The target was an acetyltransferase, or possibly one domain of it: MTRPTREELLSYFKKYGVERVNSITGEESAIHYFRTKAFYYREENKKLSENIDKLEKRNKELENMWRTLKNELFGRYEFYRFRLSELQIESRANKEVAIYRRAEINLSVILCRMDKLDGTNEFYEFLDQMEDNDNE

The starting binder was a nanobody: QGQLVESGGGLVQPGGSLRLSCADAGSTFLFYPLGWYRQAPGKERELVARISVPFRTNYADFVKGRFTISRDNAKSTLYLQMNSLKPEDTAMYYCAKELVLRSRPEPAYWGQGTRVTVSA

Modelled complex:
């Protein structure tokens, strides 16, 4: 255990105030006080850092799950719209058209809500992408 | 999640043909754009062919009509028919599930690859 320098003690005085300096009556008492505080804050910082790491990992996992789900719903929407296009070209007015139309509508409602929840315009971008592909 | 398994690679003479297959045991290809990529030693992985959910195909310029990508949604299988093979086609070939929205183009999953070697 090494003695703190005068500059180190003055730095601690500026940080902790006059009241705490006045209660430190000797160099050994000052060393003990600052070592105790340093140990306490180091352990608290370590615990906080571990919790932050856990939360960041979980947040990334949830973002990946959301993105995976949203991407699959985009694909389902495109598939149903493709099937509707095929059935309309074949002039089939049947129960399949009603099923795929209902599914398309439901997915559009869900995807609009997902954009509101995640703060993006990805469904609009997706529809624009599909419109560009249809014009080719 | 889900694991892609490529097959059909091998050693073939120039001018020969191979048919690559890719299966996903854990899920369906139905709702994903799919692609074939290749990586030659010392080079970066590059697109060979892509097929979208509505079956629109896109090929790299170097393919020049020699390869055909196709998908069988009922069998959850992706194919690459490779004809008129050249030594420069020697590479590891990978299948991939891709993202539907291309403003964030990153393959969702990759297979382990199958080796194609074209030599006399």
């Amino acid at each position: 255990m090494t003695r703190p320098t005068r500059e180190e003690l003055l730095s601690y005085f500026k940080k902790y105030g006059v009241e705490r300096v006045n209660s430190i009556t000797g160099e050994e008492s000052a060393i003990h006080y600052f070592r105790t505080k340093a140990f306490y804050y180091r352990e608290e910082n370590k615990k906080l850092s571990e919790n932050i790491d856990k939360l960041e990992k979980r947040n990334k996992e949830l973002e990946n799950m959301w993105r995976t789900l949203k991407n699959e719903l985009f694909g389902r929407y495109e598939f149903y719209r493709f099937r509707l296009s095929e059935l309309q070209i074949e002039s089939r007015a049947n129960k399949e058209v009603a099923i795929y139309r209902r599914a398309e509508i439901n997915l559009s409602v869900i995807l609009c809500r997902m954009d509101k929840l995640d703060g993006t315009n990805e469904f609009y971008e997706f529809l624009d992408q599909m419109e560009d592909n249809d014009n080719e | 999640q889900g694991q892609l398994v490529e097959s059909g690679g091998g050693l073939v003479q120039p001018g020969g043909s191979l048919r690559l297959s890719c299966a996903d045991a854990g899920s369906t290809f139905l709702f994903y754009p799919l692609g074939w990529y290749r990586q030659a030693p010392g080079k970066e992985r590059e697109l060979v062919a892509r097929i979208s959910v509505p079956f629109r195909t896109n090929y790299a310029d170097f393919v020049k009509g020699r390869f055909t990508i196709s998908r069988d949604n009922a069998k959850s299988t992706l194919y690459l028919q490779m004809n008129s093979l050249k030594p420069e086609d020697t590479a590891m070939y990978y299948c991939a599930k891709e993202l539907v929205l291309r403003s964030r183009p990153e393959p969702a999953y990759w297979g382990q690859g199958t080796r194609v070697t074209v030599s006399a």

Let's look at the site, numbering each chain sequentially rather than by an antibody scheme. The nanobody met a helical surface formed by target residues within 67–82 and 122–134. Its CDR1 loop lay around the target's Phe79, CDR2 reached Phe82 and Asn133, and CDR3 spanned Asn71 to Gln129. Every structure and binding effect here came from computation, and none was measured.

## Mutant 1: positions 55 and 102

With Phe55Val and Arg102Tyr, the predicted grip loosened greatly against our baseline, the starting design. The binder's Phe55 had touched target Phe82, while Arg102 lay against target Gln129 and hydrogen-bonded to it through its backbone. The mutant could not be placed reliably, and either replacement might have been responsible.

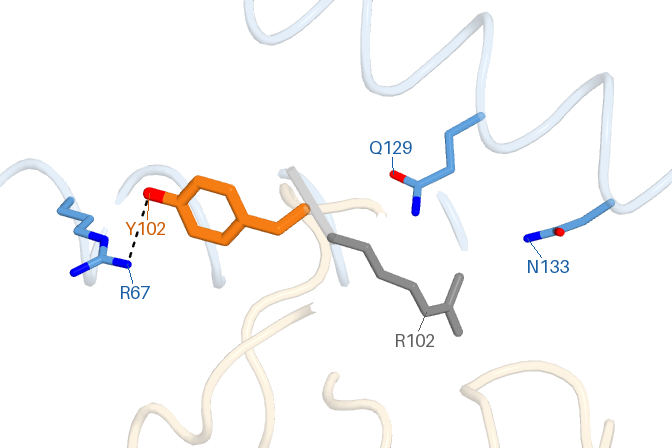
Arg102Tyr, with the old side chain gray, the new one orange, and target Arg67, Gln129 and Asn133 blue. In every panel, a dashed line is a polar contact in that particular model; the description keeps to bonds found in a majority of the models.

## Mutant 2: position 108

With Ala108Phe, the binder was expected to bind far less tightly. This CDR3 alanine had made no steady target contact, and the mutant's binding position was uncertain. Perhaps the loop, as it stood, could not accommodate a large ring.

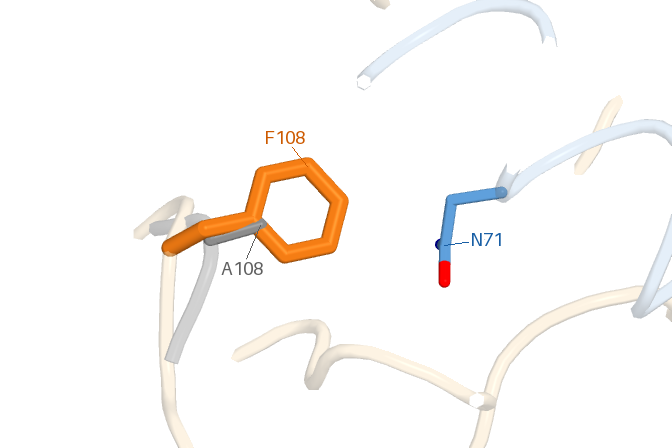
Ala108Phe beside target Asn71.

## Mutant 3: position 55

Given Phe55Leu, the modelled complex was about as stable as before. Leucine met the target's Phe82 as phenylalanine had, suggesting that this hydrophobic contact did not require an aromatic ring. The baseline kept Phe55.

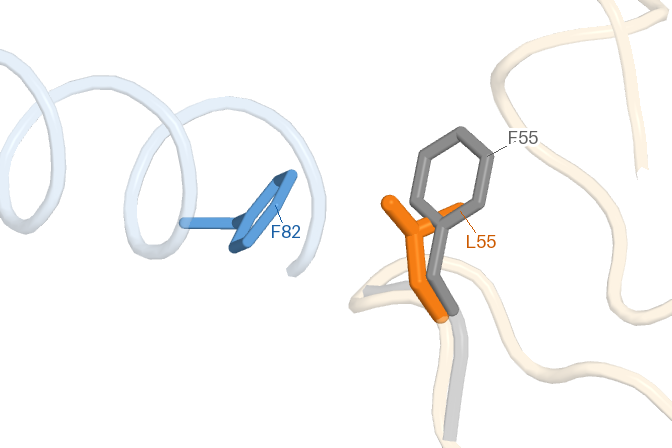
Phe55Leu beside target Phe82.

## Mutant 4: position 31

Phe31Glu made for a far worse predicted binder. The CDR1 ring had rested across target Gly75, Arg76 and Phe79, and no dependable arrangement emerged with glutamate. Glycine leaves room on a helix for a broad, flat side chain, and a carboxylate probably covered that patch poorly, even with arginine nearby.

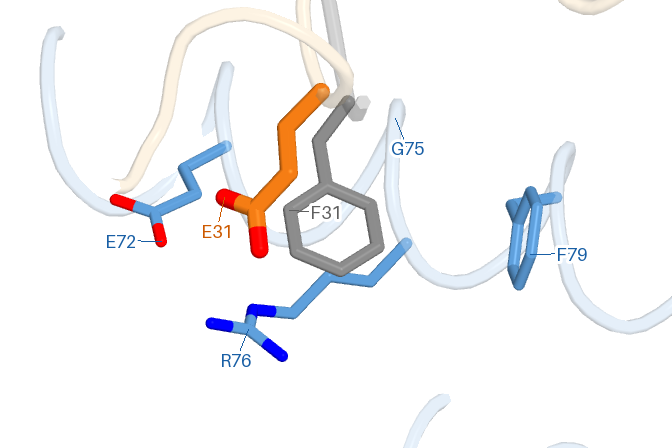
Phe31Glu laid onto the baseline's pose, with target Glu72, Gly75, Arg76 and Phe79.

## Mutant 5: position 31 again

For Phe31Thr, the computed call was far worse. Again the ring's contacts gave way to an uncertain complex. Threonine is uncharged, so the shared problem was probably the loss of a large nonpolar surface.

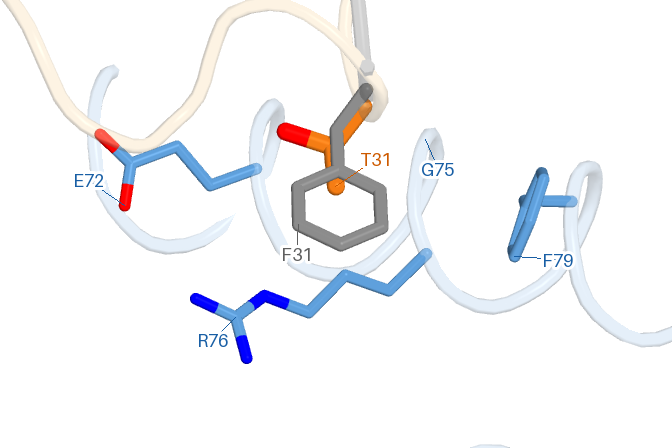
Phe31Thr with target Glu72, Gly75, Arg76 and Phe79.

## Mutant 6: positions 56 and 103

With Arg56Gln and Ser103Arg, predicted engagement waned. The binder's Arg56 had formed a salt bridge with target Asp134 and a hydrogen bond to the backbone of Asn133, while Ser103 only grazed target Glu125. Glutamine cannot make that salt bridge, but with paired replacements and no trustworthy structure, the cause stayed open.

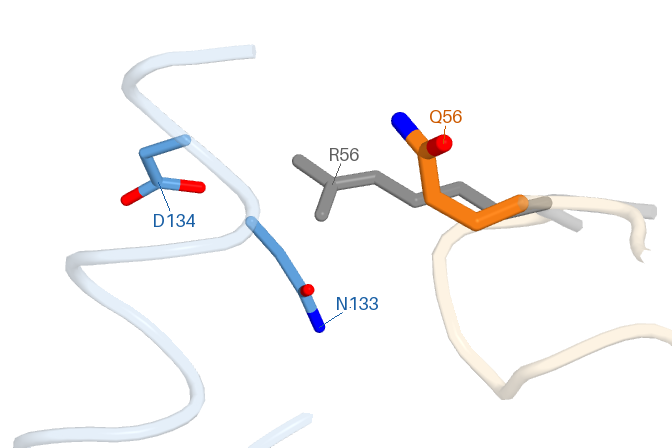
Arg56Gln near target Asn133 and Asp134.

## Mutant 7: position 99

The Leu99Ser mutant's predicted grip tightened. Leucine in CDR3 had simply leaned on target Asn71, whereas serine hydrogen-bonded to it. Elsewhere, the binder's Thr28 and Tyr32 gained contact with target Glu72, and Tyr109 with target Thr68, although Val100 left target Gly75. A smaller, polar residue plausibly let the loops settle differently. This became the baseline.

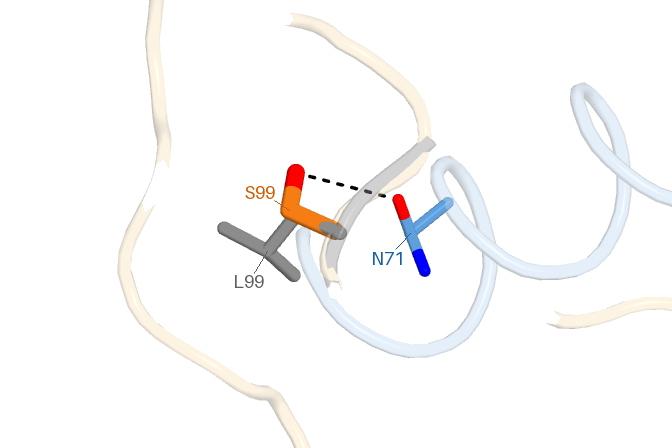
Leu99Ser beside target Asn71.

## Mutant 8: position 100

With Val100Ile, the binder was expected to hold about as tightly. Isoleucine kept valine's backbone hydrogen bonds to target Asn71 and Gln129 and its packing against Asn71, Phe74 and Phe126. It also reached Gly75, without evident benefit, so valine stayed.

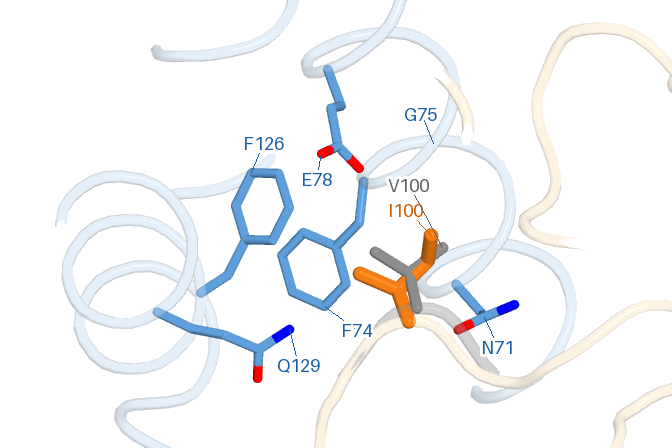
Val100Ile among target Asn71, Phe74, Gly75, Glu78, Phe126 and Gln129.

## Mutant 9: position 56

Once the binder acquired Arg56Ser, the modelled complex was far less stable. In this baseline, arginine had merely rested against target Asn133, and the mutant had no well-defined placement. Length or positive charge may have mattered near the target's acidic end, though that contact hardly explained so large a loss.

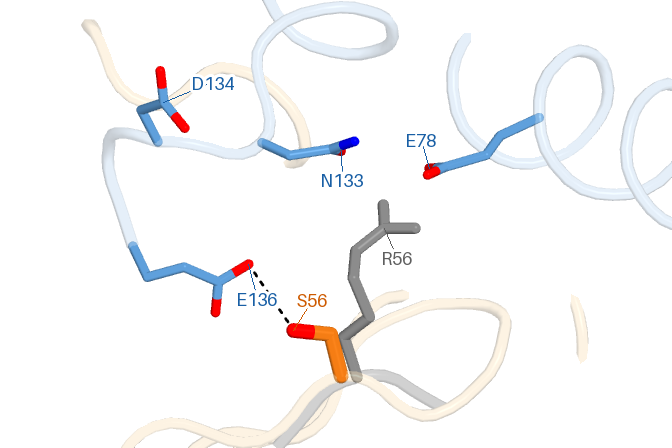
Arg56Ser with target Glu78, Asn133, Asp134 and Glu136.

## Mutant 10: position 100 again

Val100Trp made for a worse binder in the prediction. Tryptophan retained valine's packing partners and added target Gly75 and Glu78. The binder's Ser103 gained a backbone hydrogen bond to target Glu125, but Tyr32 and Tyr109 lost target Glu72 and Thr68, respectively. The bulky ring may have pushed neighbouring parts of the interface apart.

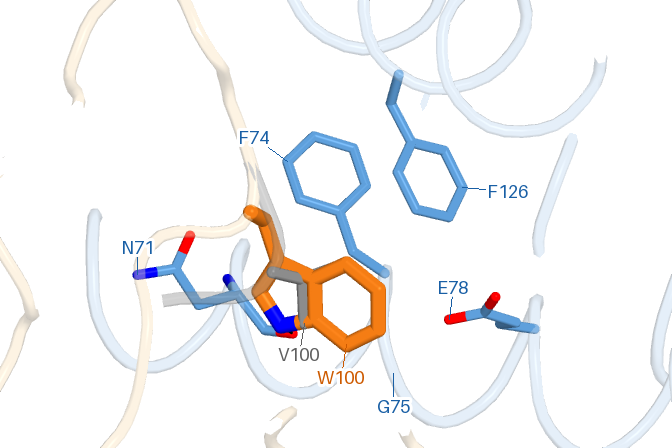
Val100Trp among target Asn71, Phe74, Gly75, Glu78 and Phe126.

## Mutant 11: position 30

For Leu30Pro, the computed verdict was better. Both CDR1 side chains touched target Phe79, and the binder's Tyr109 lost contact with target Thr68, so the contacts did not explain the gain. Pro30 joined Ser99 in the baseline.

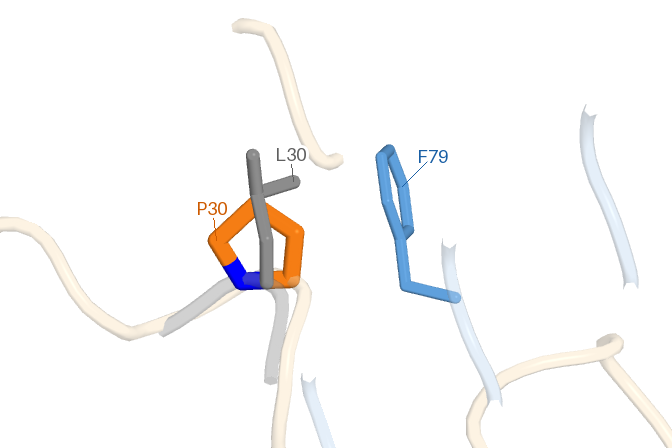
Leu30Pro beside target Phe79.

## Mutant 12: positions 31 and 56

With Phe31Leu and Arg56Asn, predicted engagement fell sharply. The ring over target Gly75, Arg76 and Phe79 was gone, as was the arginine against Asn133, and the new contacts could not be established. Both positions had already been sensitive individually, so either could have contributed.

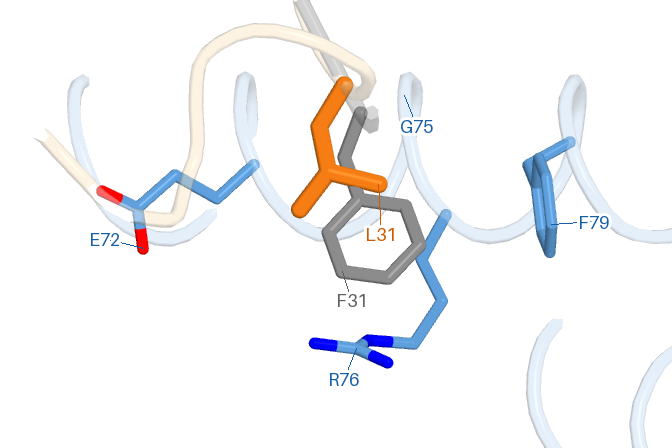
Phe31Leu with target Glu72, Gly75, Arg76 and Phe79.

## Mutant 13: position 107

The Pro107Val mutant's predicted grip neither tightened nor loosened appreciably. Neither residue made steady contact with the target from this CDR3 position, and the baseline kept proline.

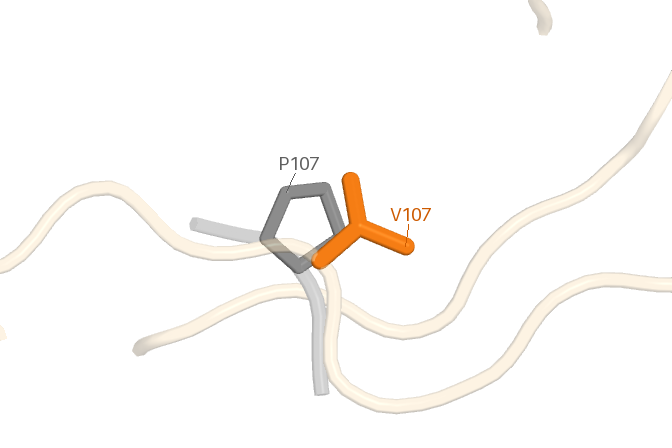
Pro107Val, with no target residue close enough to draw.

## Mutant 14: positions 32 and 99

With Tyr32Lys and Ser99Val, binding was expected to be far weaker. Tyrosine had lain against target Glu72, and serine had hydrogen-bonded to target Asn71. You might expect lysine to suit a glutamate, yet no convincing complex emerged. Losing the ring, making position 99 nonpolar again, or both could have been responsible.

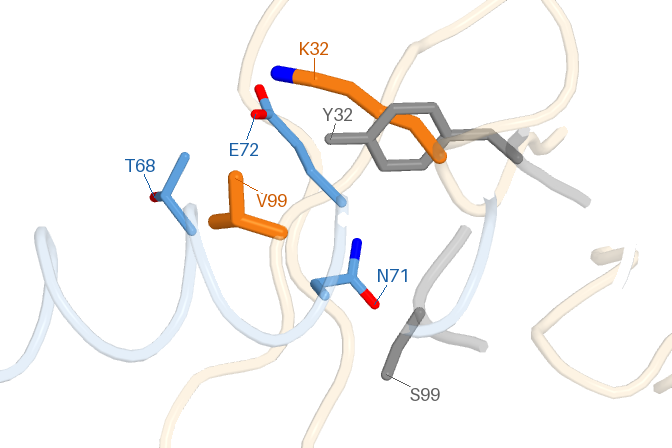
Tyr32Lys and Ser99Val with target Thr68, Asn71 and Glu72.

## Mutant 15: position 99 again

Given Ser99Asn, the modelled complex stayed about as stable. Asparagine touched target Asn71 without serine's hydrogen bond, and the binder's Val100 stopped packing against that residue. This suggested that a compact, polar side chain mattered more than the particular bond. Serine stayed.

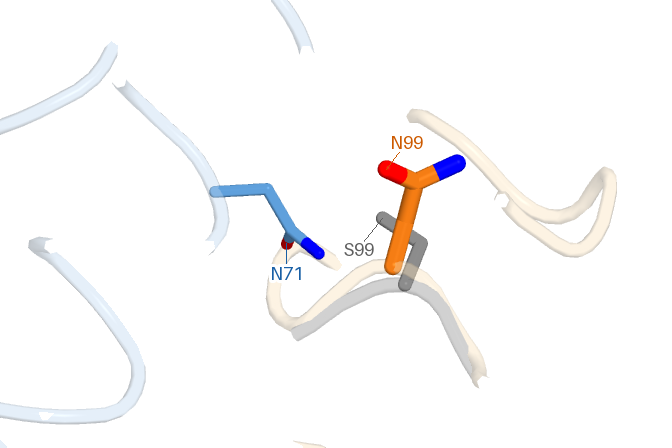
Ser99Asn beside target Asn71.

## Mutant 16: positions 107 and 108

Together, Pro107Val and Ala108Phe made for a better predicted binder. Position 107 still had no steady partner, but Phe108, unlike alanine, lay across target Arg67, Thr68 and Asn71. The binder's Arg56 gained a hydrogen bond to target Asn133, and its Glu98 backbone gained one to target Asn71, although Val100 lost its packing there. The binder's Arg104 settled against target Glu122 and escaped the like charge of Arg67.

Remember that Pro107Val alone changed little, so the ring evidently supplied the gain in this setting. Yet Ala108Phe had fared badly in the starting design. Removing proline may have freed the loop to seat it, but Ser99 and Pro30 had also arrived since then. Both replacements entered the baseline.

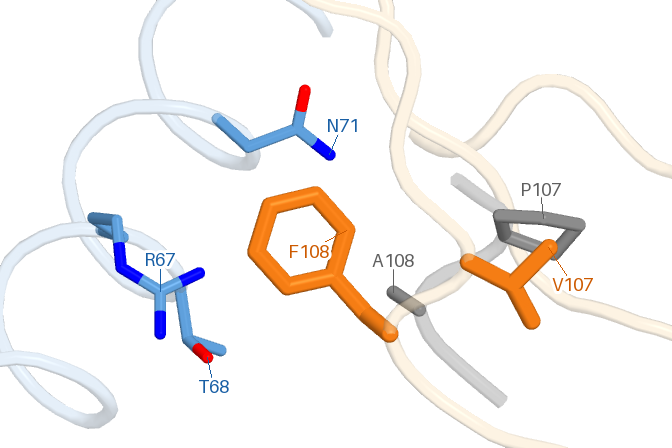
Pro107Val and Ala108Phe with target Arg67, Thr68 and Asn71.

## Mutant 17: position 30 again

For Pro30Met, the computed call was essentially no difference. Methionine kept the contact with target Phe79, while the binder's Phe55 lost target Phe82. Since flexible methionine matched proline, rigidity alone seemed unlikely to explain proline's advantage over leucine. Proline stayed.

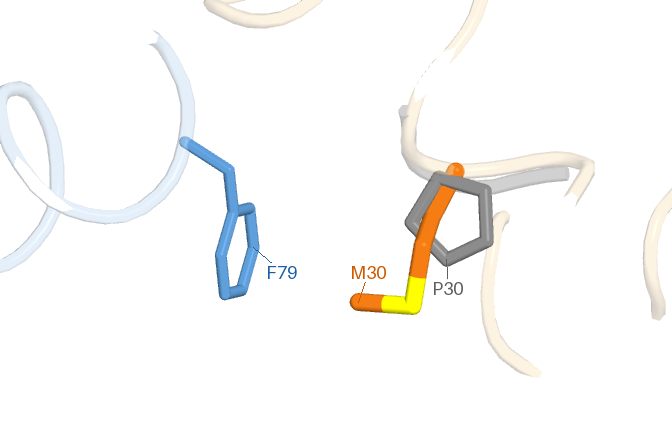
Pro30Met beside target Phe79.

## What this target wanted

The best design was mutant 16, carrying Leu30Pro, Leu99Ser, Pro107Val and Ala108Phe, and predicted to bind far better than the start: QGQLVESGGGLVQPGGSLRLSCADAGSTFPFYPLGWYRQAPGKERELVARISVPFRTNYADFVKGRFTISRDNAKSTLYLQMNSLKPEDTAMYYCAKESVLRSRPEVFYWGQGTRVTVSA

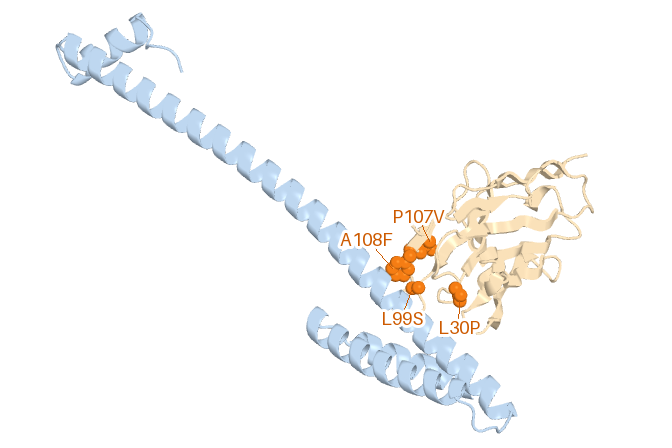
The whole final complex, with the target pale blue, the binder pale orange, and side chains differing from the start as orange spheres.

So what should you take away? In CDR1, the predictions favored Phe31 over the target's Gly75, Arg76 and Phe79, with proline or methionine at 30. In CDR2, they favored a long, positive Arg56 beside target Asn133, and accepted phenylalanine or leucine at 55.

In CDR3, they favored compact, polar serine or asparagine at 99, and valine or isoleucine at 100 against target Phe74 and Phe126. Phe108 helped in a loop that also carried Val107 and Ser99. Salt bridges from the binder's Arg104 to target Glu122 and Glu125, and from Glu106 to target Arg67, also appeared in the final model, though neither position was varied.

The predictions argued against small or charged residues at 31, serine at 56, leucine at 99 and tryptophan's bulk at 100, and against assuming that a ring at 108 would fit regardless of its surroundings.